The starting design is an antibody Fv set against the Treponema nucleoid-associated protein TPE_2722. Its heavy chain (HC) rests on helices and a nearby loop, while its light chain (LC) reaches across a glycine-rich loop to a strand and a helix. All structures and binding changes here are computed predictions, not measurements.

Target: MNPFDLMKNAKEIQEKISSLKEDMEHESVEGVSGGGLVKLRLKASLQLESIELDPIAVDNRDVQMLEDLIRAAHNDAVIKLKELIQSKFGPLATGLPL

Starting design: VH: QVQLQESGPGLVKPSETLSLTCTVSGGLDRRYLYTWIRQPPGKGLEWIGYIHISGSTNYNPSLKSRVTISVDTSKSQFSLKLSSVTAADTAVYYCATADISDPELAGAFVVWGHGTTVTVSS VL: DIQMTQSPSSVSASVGDRVTITCRASQGISGQLAWYQQKPGKAPKLLIYATSNLESGVPSRFSGSGSGTDFTLTISSLQPEDFATYYCQQNYQRPWTFGQGTKVEIK

Predicted starting complex, target first:
């Protein structure tokens, strides 16, 4: 493969990545825990877009329960985001922690 | 260990209100969702809804207009009222609990009552 | 609402057989899937929650797997006490819904 072919291939890959990043900028995923007692949305940028708490999840006598539910909802969103990235980037996204 | 027992009339006339009570041994606890589930004869399970001791409820939309679930903490009981019943409401009615302190287990039902058969008939 | 579809409707099997039951959700449920065993005249009993976690006291011959919309309950070596009806249930989104059941019968 000559040097011009390598540079052209790299440019095409870089342009595809940039286009996918622009498409992903508007993507978000929903994490859910407690059978729907906590719902949150995580943007592809890793910013938390929103969090919804069922009043049942908010009990001042058991703050640990709320913490566990929020952590579980976040972890659920992370799994879904990894799956979304995997589906759009294929092998290049394998193993990325994002 | 939590134990649940359903009670109430086994026979209800059409158009009347089905009323059941579940007694919770050991008392009501904020960690649990107190749930009603029914099973028509020879058929599968249908989630009716739940109540938390805070009074917060969630009902199956298919039944929402006819369902009221309530709690009485002084008696360690929660109840189901289903209005305007028809033969389609004939089923075994179960009370059950889900432990919301475990986020993976919270919508799964570990403890069940024995079930009570309710027949809607003239 | 999320529909849960089980297959097969019934299984005829012998003691010692490997039995596989499938459950399909109408949309992704992020592994929020439970399995119950029900014997005639009895309440359901929780076997598995969150796809693959065995409930306390459930024999290790029961296992669950799956992801997305497709889930499987496996009994590695069927025992006489395993003849029952099995239900899957999603607890991802209210209303929580059950599959229609799979009856496991002695051959």
């Amino acid at each position: 493969m000559n040097p011009f072919d390598l540079m052209k291939n790299a440019k095409e890959i870089q342009e595809k990545i940039s286009s996918l990043k622009e498409d992903m900028e508007h993507e978000s995923v929903e994490g859910v825990s407690g059978g729907g007692l906590v719902k949150l949305r995580l943007k592809a940028s890793l910013q938390l877009e929103s969090i919804e708490l069922d009043p049942i999840a908010v009990d001042n006598r058991d703050v640990q329960m709320l913490e566990d539910l929020i952590r579980a909802a976040h972890n659920d969103a992370v799994i879904k985001l990894k799956e979304l990235i995997q589906s759009k980037f294929g092998p290049l996204a394998t193993g990325l922690p994002l | 260990q939590v134990q649940l027992q359903e009670s109430g009339p086994g026979l209800v006339k059409p158009s009347e209100t089905l009323s059941l009570t579940c007694t919770v041994s050991g008392g009501l606890d904020r960690r649990y969702l107190y749930t009603w589930i029914r099973q028509p004869p020879g058929k599968g399970l249908e989630w009716i809804g739940y109540i938390h001791i805070s009074g917060s409820t969630n009902y199956n939309p298919s039944l929402k207009s006819r369902v009221t679930i309530s709690v009485d903490t002084s008696k360690s009981q929660f109840s189901l009222k289903l209005s305007s019943v028809t033969a389609a409401d004939t089923a075994v009615y179960y009370c059950a609990t889900a432990d919301i302190s475990d986020p993976e287990l919270a919508g799964a039902f570990v403890v069940w009552g024995h079930g009570t058969t309710v027949t809607v008939s003239s | 609402d999320i529909q849960m579809t089980q297959s097969p409707s019934s299984v005829s099997a012998s003691v010692g057989d490997r039995v596989t039951i499938t459950c399909r959700a109408s949309q992704g449920i992020s592994g929020q899937l439970a399995w119950y065993q029900q014997k005639p005249g009895k309440a359901p009993k929780l076997l598995i929650y969150a796809t693959s976690n065995l409930e306390s006291g459930v024999p290790s011959r029961f296992s669950g797997s799956g992801s997305g919309t497709d889930f499987t309950l496996t009994i590695s070596s069927l025992q006489p006490e395993d003849f029952a009806t099995y239900y899957c249930q999603q607890n991802y989104q209210r209303p929580w819904t059950f599959g229609q059941g799979t009856k496991v019968e002695i051959k």

Numbering is sequential along each chain, and residues without an HC or LC label belong to the target. Each mutant is made from the working design, the best so far, and compared with it.

## LC Arg94Tyr

Q: LC Arg94 forms a salt bridge with Asp54 and a hydrogen bond to the Gly36 backbone. Is LC Arg94Tyr worth pursuing for binding?

A: No, it is predicted to bind worse. Tyrosine only grazes Gly35 and Leu37, and LC Trp96 loses its hydrogen bond to Gly35. Arginine's charge and reach probably anchor this region.

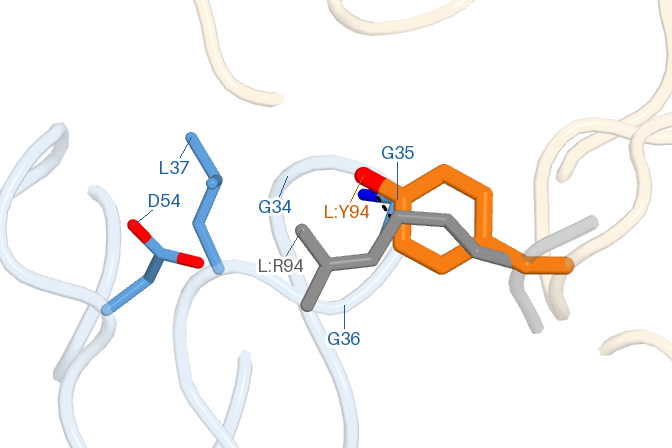
LC Arg94Tyr near Gly35, Gly36, Leu37 and Asp54, with the old side chain gray, the new one orange and target residues blue. Here and below, any dashes link polar atoms that lie close in one sampled model; the discussion ignores those that don't recur across predictions.

## HC 52 and 56, LC 92 and 94

Q: HC His52 and HC Ser56 touch Ile56. LC Tyr92 lies against Val32 and Lys80, hydrogen-bonding to the latter, and LC Arg94 holds Asp54 and Gly36. Does HC His52Phe/Ser56Phe with LC Tyr92Glu/Arg94Leu make the binder stickier?

A: No, it is predicted to be far less sticky, with no reliable placement on the target. Losing the Asp54 salt bridge may contribute, but the mutations cannot be judged separately.

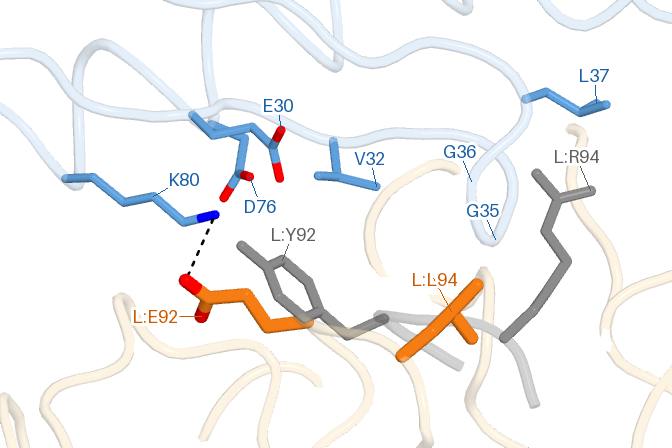
LC Tyr92Glu/Arg94Leu near Val32, Gly36 and Lys80.

## HC 30, 53 and 54, LC 30

Q: HC Arg30 pairs with Asp59 and contacts Arg61, HC Ile53 has no lasting contact, HC Ser54 brushes Ile56, and LC Ser30 hydrogen-bonds to Asp76. How does HC Arg30Gln/Ile53Arg/Ser54Tyr with LC Ser30Gln affect binding?

A: Negatively, and the predicted loss is large. The binding position becomes uncertain, so contacts cannot explain the drop.

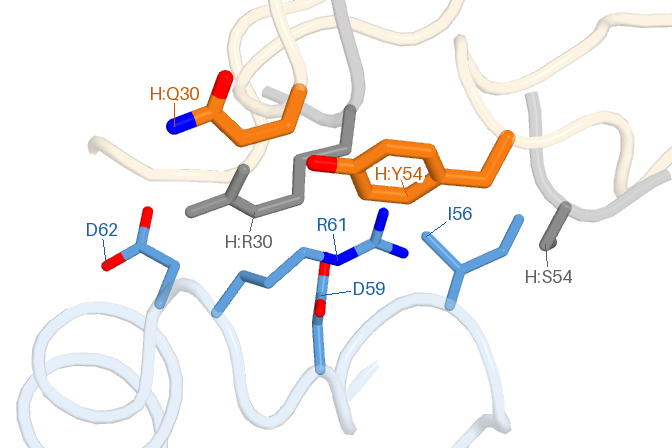
HC Arg30Gln/Ser54Tyr near Ile56, Asp59 and Arg61.

## HC 50, 52 and 101, LC 92

Q: HC Tyr50 skims Leu37 and Ile56, HC His52 meets Ile56, HC Ser101 meets Met65, and LC Tyr92 spans Val32 and Lys80. Is HC Tyr50Met/His52Tyr/Ser101Ile with LC Tyr92Met worth pursuing?

A: No, modelled binding is far worse, and no trustworthy arrangement emerges. Larger side chains at HC 52 and 101 may crowd the interface.

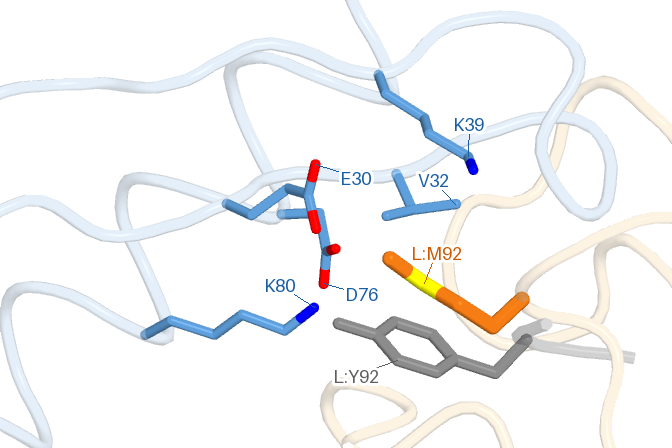
LC Tyr92Met near Val32, Asp76 and Lys80.

## LC Trp96Gln

Q: LC Trp96 covers Gly35 and hydrogen-bonds to its backbone. Does LC Trp96Gln make the binder stickier?

A: No, it is expected to be less sticky. Glutamine hardly reaches Gly35. Although LC Tyr92 gains a hydrogen bond to Glu30, it loses the one to Lys80, and LC Arg94 releases Gly36. Glycine leaves the backbone exposed, which likely suits a broad, flat ring.

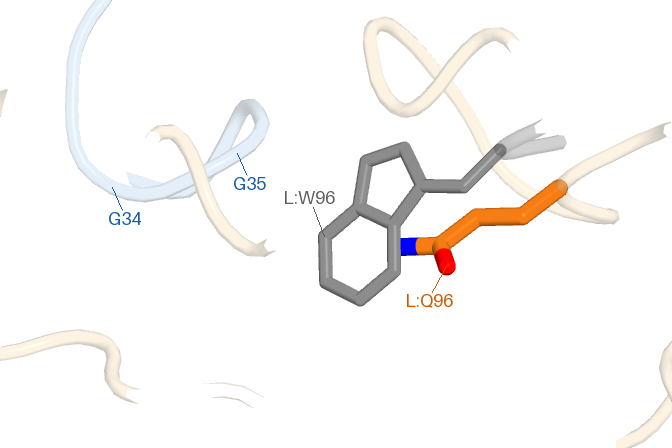
LC Trp96Gln beside Gly34 and Gly35.

## HC 54 and 101, LC 30 and 92

Q: HC Ser54 brushes Ile56, HC Ser101 touches Met65, and LC Ser30 and LC Tyr92 hydrogen-bond to Asp76 and Lys80, respectively. What is the effect of HC Ser54Tyr/Ser101Gly with LC Ser30Lys/Tyr92Phe?

A: Strongly negative, by prediction, with no dependable fit. Both LC hydroxyls disappear, which may matter, though the HC mutations could also be responsible.

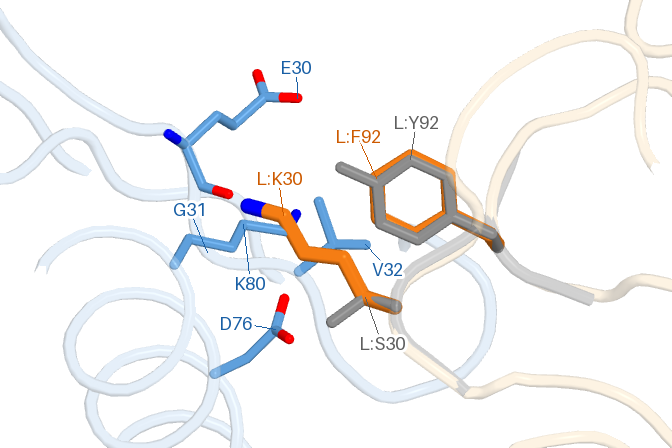
LC Ser30Lys/Tyr92Phe, overlaid on the working design's pose, near Val32, Asp76 and Lys80.

## HC Arg30Phe

Q: HC Arg30 forms a salt bridge with Asp59 and hydrogen-bonds to the Arg61 backbone, lying close to that residue's positive charge. Is HC Arg30Phe worth pursuing?

A: Yes, it is predicted to bind better, and it becomes the working design. Phenylalanine spreads over Asp59, Arg61, Asp62 and Met65, while HC Arg31 gains a salt bridge with Asp62. At Ile56, HC Ile100 gains contact as HC Leu33 and HC Ser56 lose it. Broader packing and relief from charge repulsion seem to outweigh the lost bonds.

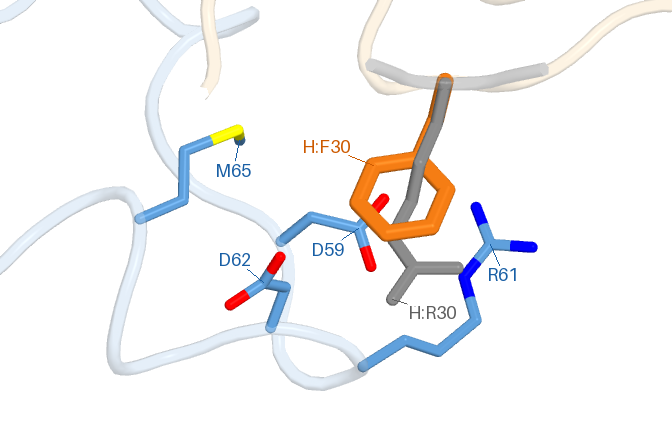
HC Arg30Phe beside Asp59, Arg61, Asp62 and Met65.

## HC 53, 100 and 106, LC 92

Q: HC Ile53 now grazes Arg61, HC Ile100 contacts Leu37, Ile56 and Met65, and HC Ala106 sits on Gly34. LC Tyr92 touches Val32 and hydrogen-bonds to Lys80 and, backbone to backbone, Gly36. Does HC Ile53Gln/Ile100Phe/Ala106Val with LC Tyr92Arg add stickiness?

A: No, computed stickiness falls sharply. The HC positions keep their partners. LC Arg92 bonds to Asp76 and the Glu30 backbone but gives up both earlier hydrogen bonds and sits near Lys80. Repulsion there, or extra HC bulk, may be the cost.

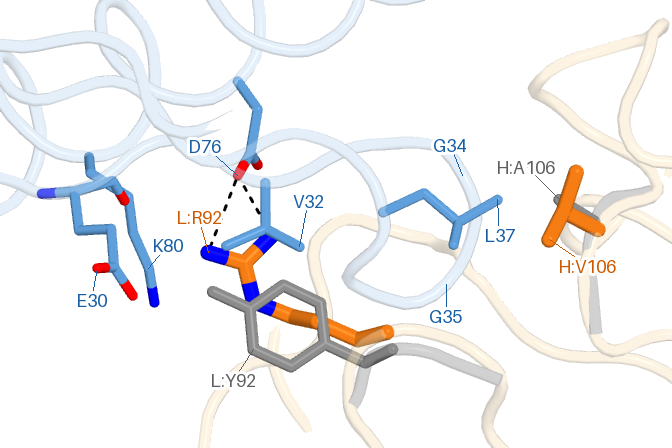
LC Tyr92Arg and HC Ala106Val near Glu30, Gly34, Asp76 and Lys80.

## HC 52 and 106, LC 30 and 92

Q: HC His52 touches Ile56 and HC Ala106 touches Gly34. LC Ser30 now hydrogen-bonds to Asp76 and Lys80, and LC Tyr92 holds Val32, Gly36 and Lys80. What does HC His52Tyr/Ala106Gln with LC Ser30Arg/Tyr92Phe do to binding?

A: The predicted effect is very negative, and the complex cannot be placed with confidence. Removing both hydroxyls that meet Lys80 is one possible cause.

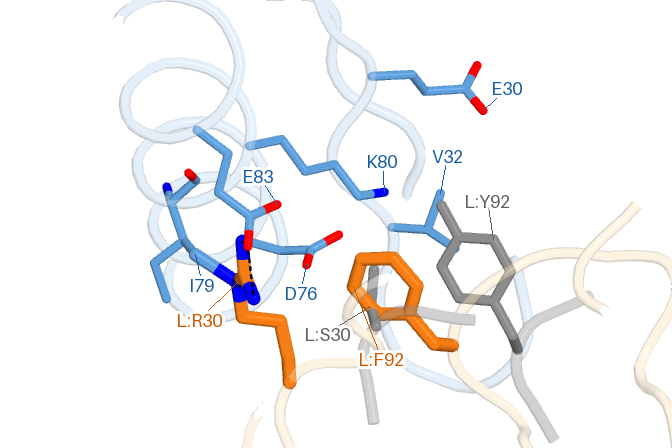
LC Ser30Arg/Tyr92Phe near Val32, Asp76 and Lys80.

## HC 56, LC 32, 53 and 93

Q: HC Ser56 only skims Ile56, LC Gln93 skims Gly35, and LC Gln32 and LC Asn53 make no steady contact. Is HC Ser56Arg with LC Gln32Ala/Asn53Ser/Gln93Met worth pursuing?

A: Yes, modelled binding improves, and all four mutations join the working design. HC Arg56 lies along Pro55 and Ile56, LC Met93 reaches Val32 and Lys39, and HC Leu33 and HC Tyr50 close on Ile56. LC Ser30 loses its bond to Lys80, while LC Ala32 and LC Ser53 stay off the target. Longer side chains probably add useful packing, though none is tested alone.

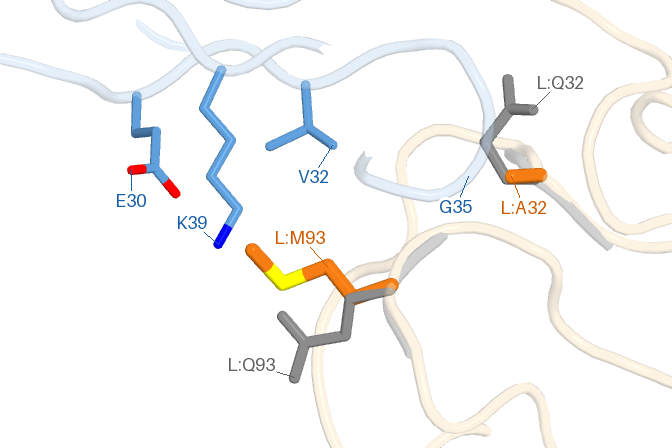
LC Gln32Ala/Gln93Met near Val32, Gly35 and Lys39.

## HC 56 and 103, LC 91 and 92

Q: HC Arg56 covers Pro55 and Ile56, and HC Pro103 rests on Asp68, Leu69 and Ala72. LC Asn91 brushes Gly35, and LC Tyr92 holds Val32, Gly36 and Lys80. Does HC Arg56Asn/Pro103Val with LC Asn91Thr/Tyr92Val make the binder stickier?

A: No, much less sticky, the model predicts. HC Val103 and LC Thr91 keep the same partners, but HC Asn56 misses Pro55 and LC Met93 leaves Val32. LC Val92 cannot hydrogen-bond to Lys80, although LC Ser30 now does. Shorter side chains may leave too much uncovered.

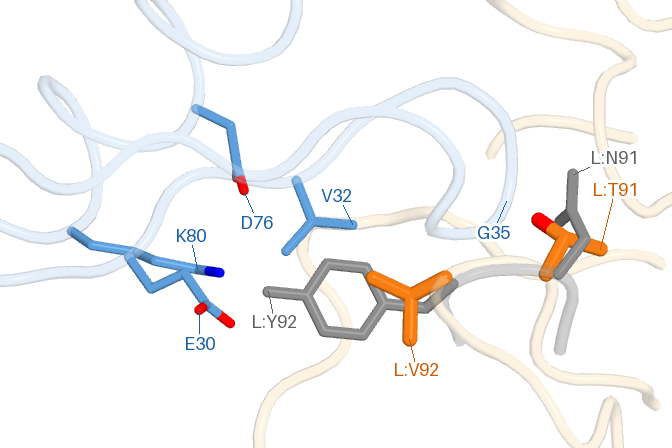
LC Asn91Thr/Tyr92Val near Val32, Gly35 and Lys80.

## HC 30 and 56, LC 53 and 93

Q: HC Phe30 covers Asp59, Arg61, Asp62 and Met65, HC Arg56 covers Pro55 and Ile56, LC Met93 meets Val32 and Lys39, and LC Ser53 is free. What is the effect of HC Phe30Arg/Arg56Ser with LC Ser53Asn/Met93Gln?

A: Strongly negative, as computed. HC Arg30 regains the Asp59 salt bridge along with the like charge beside Arg61, HC Arg31 loses its bridge to Asp62, and HC Ser56 and LC Gln93 make only glancing contact. Of the earlier mutations only LC Gln32Ala remains, so it seems unable to carry the gains alone.

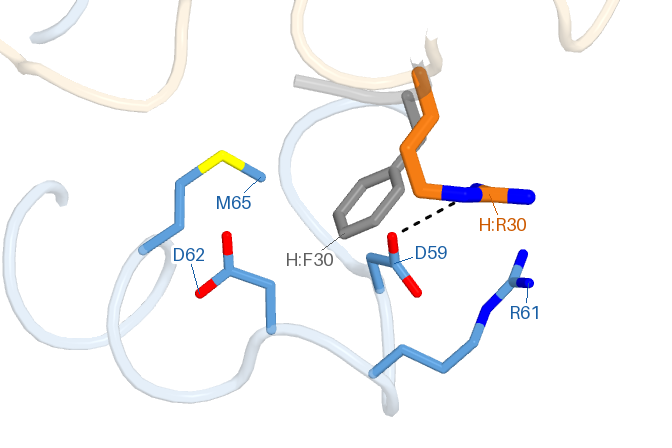
HC Phe30Arg beside Asp59, Arg61, Asp62 and Met65.

## HC Leu28Phe

Q: HC Leu28 has no lasting target contact. Is HC Leu28Phe worth pursuing?

A: Not for binding, which is predicted to be about unchanged, so it is not kept. The ring also stays clear of the target, and a new hydrogen bond from LC Tyr92 to Asp76 brings no evident benefit.

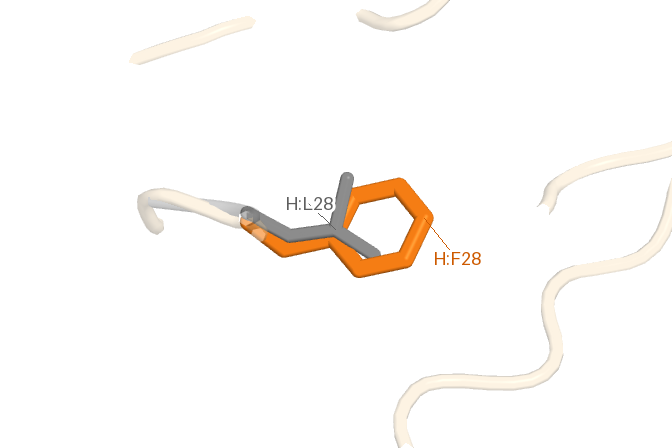
HC Leu28Phe, with no target residue close enough to draw.

## HC Val110Thr

Q: HC Val110 lies away from the target. Does HC Val110Thr make the binder stickier?

A: No, it is expected to be about equally sticky, and valine stays. Threonine is similar in shape and presumably too distant to matter.

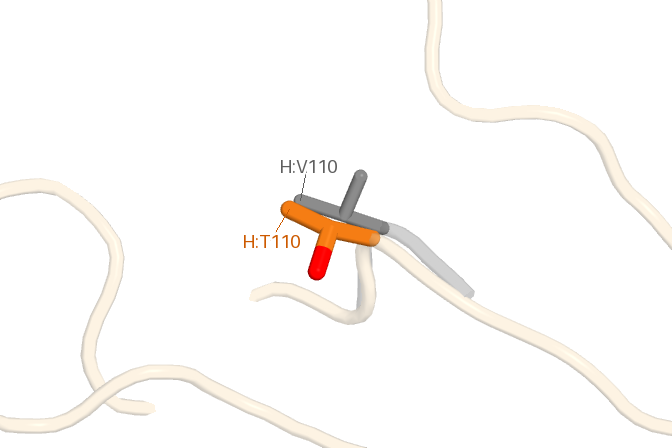
HC Val110Thr, with no target residue near enough to show.

## HC 30 and 31, LC 91 and 92

Q: HC Phe30 covers Asp59, Arg61, Asp62 and Met65, and HC Arg31 pairs with Asp62. LC Asn91 grazes Gly35, and LC Tyr92 holds Val32, Gly36 and Lys80. What is the effect of HC Phe30Trp/Arg31Gly with LC Asn91Ser/Tyr92Ala?

A: Heavily negative in the model, which finds no convincing docked position. Losing both a salt bridge and the tyrosine ring could explain this, so tryptophan's own effect is unknown.

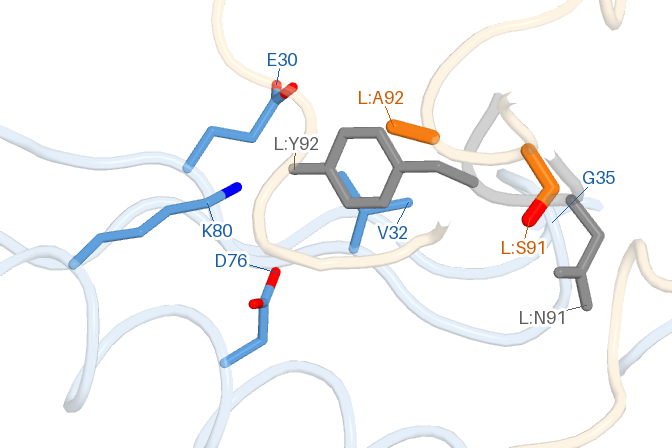
LC Asn91Ser/Tyr92Ala near Val32, Gly35 and Lys80.

## What the target wants

The best design carries HC Arg30Phe/Ser56Arg and LC Gln32Ala/Asn53Ser/Gln93Met. It is predicted to bind far better than the start, through a confidently modelled interface.

Final design: VH: QVQLQESGPGLVKPSETLSLTCTVSGGLDFRYLYTWIRQPPGKGLEWIGYIHISGRTNYNPSLKSRVTISVDTSKSQFSLKLSSVTAADTAVYYCATADISDPELAGAFVVWGHGTTVTVSS VL: DIQMTQSPSSVSASVGDRVTITCRASQGISGALAWYQQKPGKAPKLLIYATSSLESGVPSRFSGSGSGTDFTLTISSLQPEDFATYYCQQNYMRPWTFGQGTKVEIK

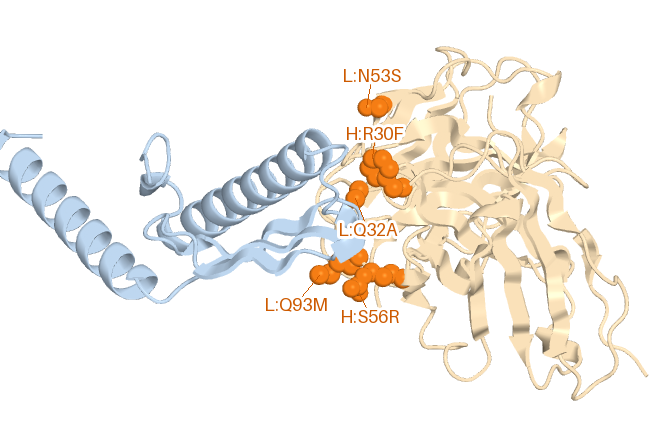
The whole final complex, with the target pale blue, the binder pale orange and side chains that differ from the start as orange spheres.

The predictions favor phenylalanine at HC 30, packed between Asp59 and Met65, with HC Arg31 pairing with Asp62. At the glycine-rich loop they favor the flat ring of LC Trp96 and the positive charge of LC Arg94, which reaches Asp54. Long side chains at HC 56 and LC 93 appear useful together, covering Pro55, Ile56, Val32 and Lys39. HC Ile100 and HC Pro103 supply nonpolar packing against Met65 and Leu69, while LC Ser30 and LC Tyr92 offer hydroxyls to Asp76 and Lys80.

The predictions discourage placing positive charge against Arg61 or replacing several established contacts at once. Every mutant lacking LC Tyr92 fares far worse, though always with other mutations present, so keeping it is a sensible precaution. The lone mutations outside the interface offer no predicted gain.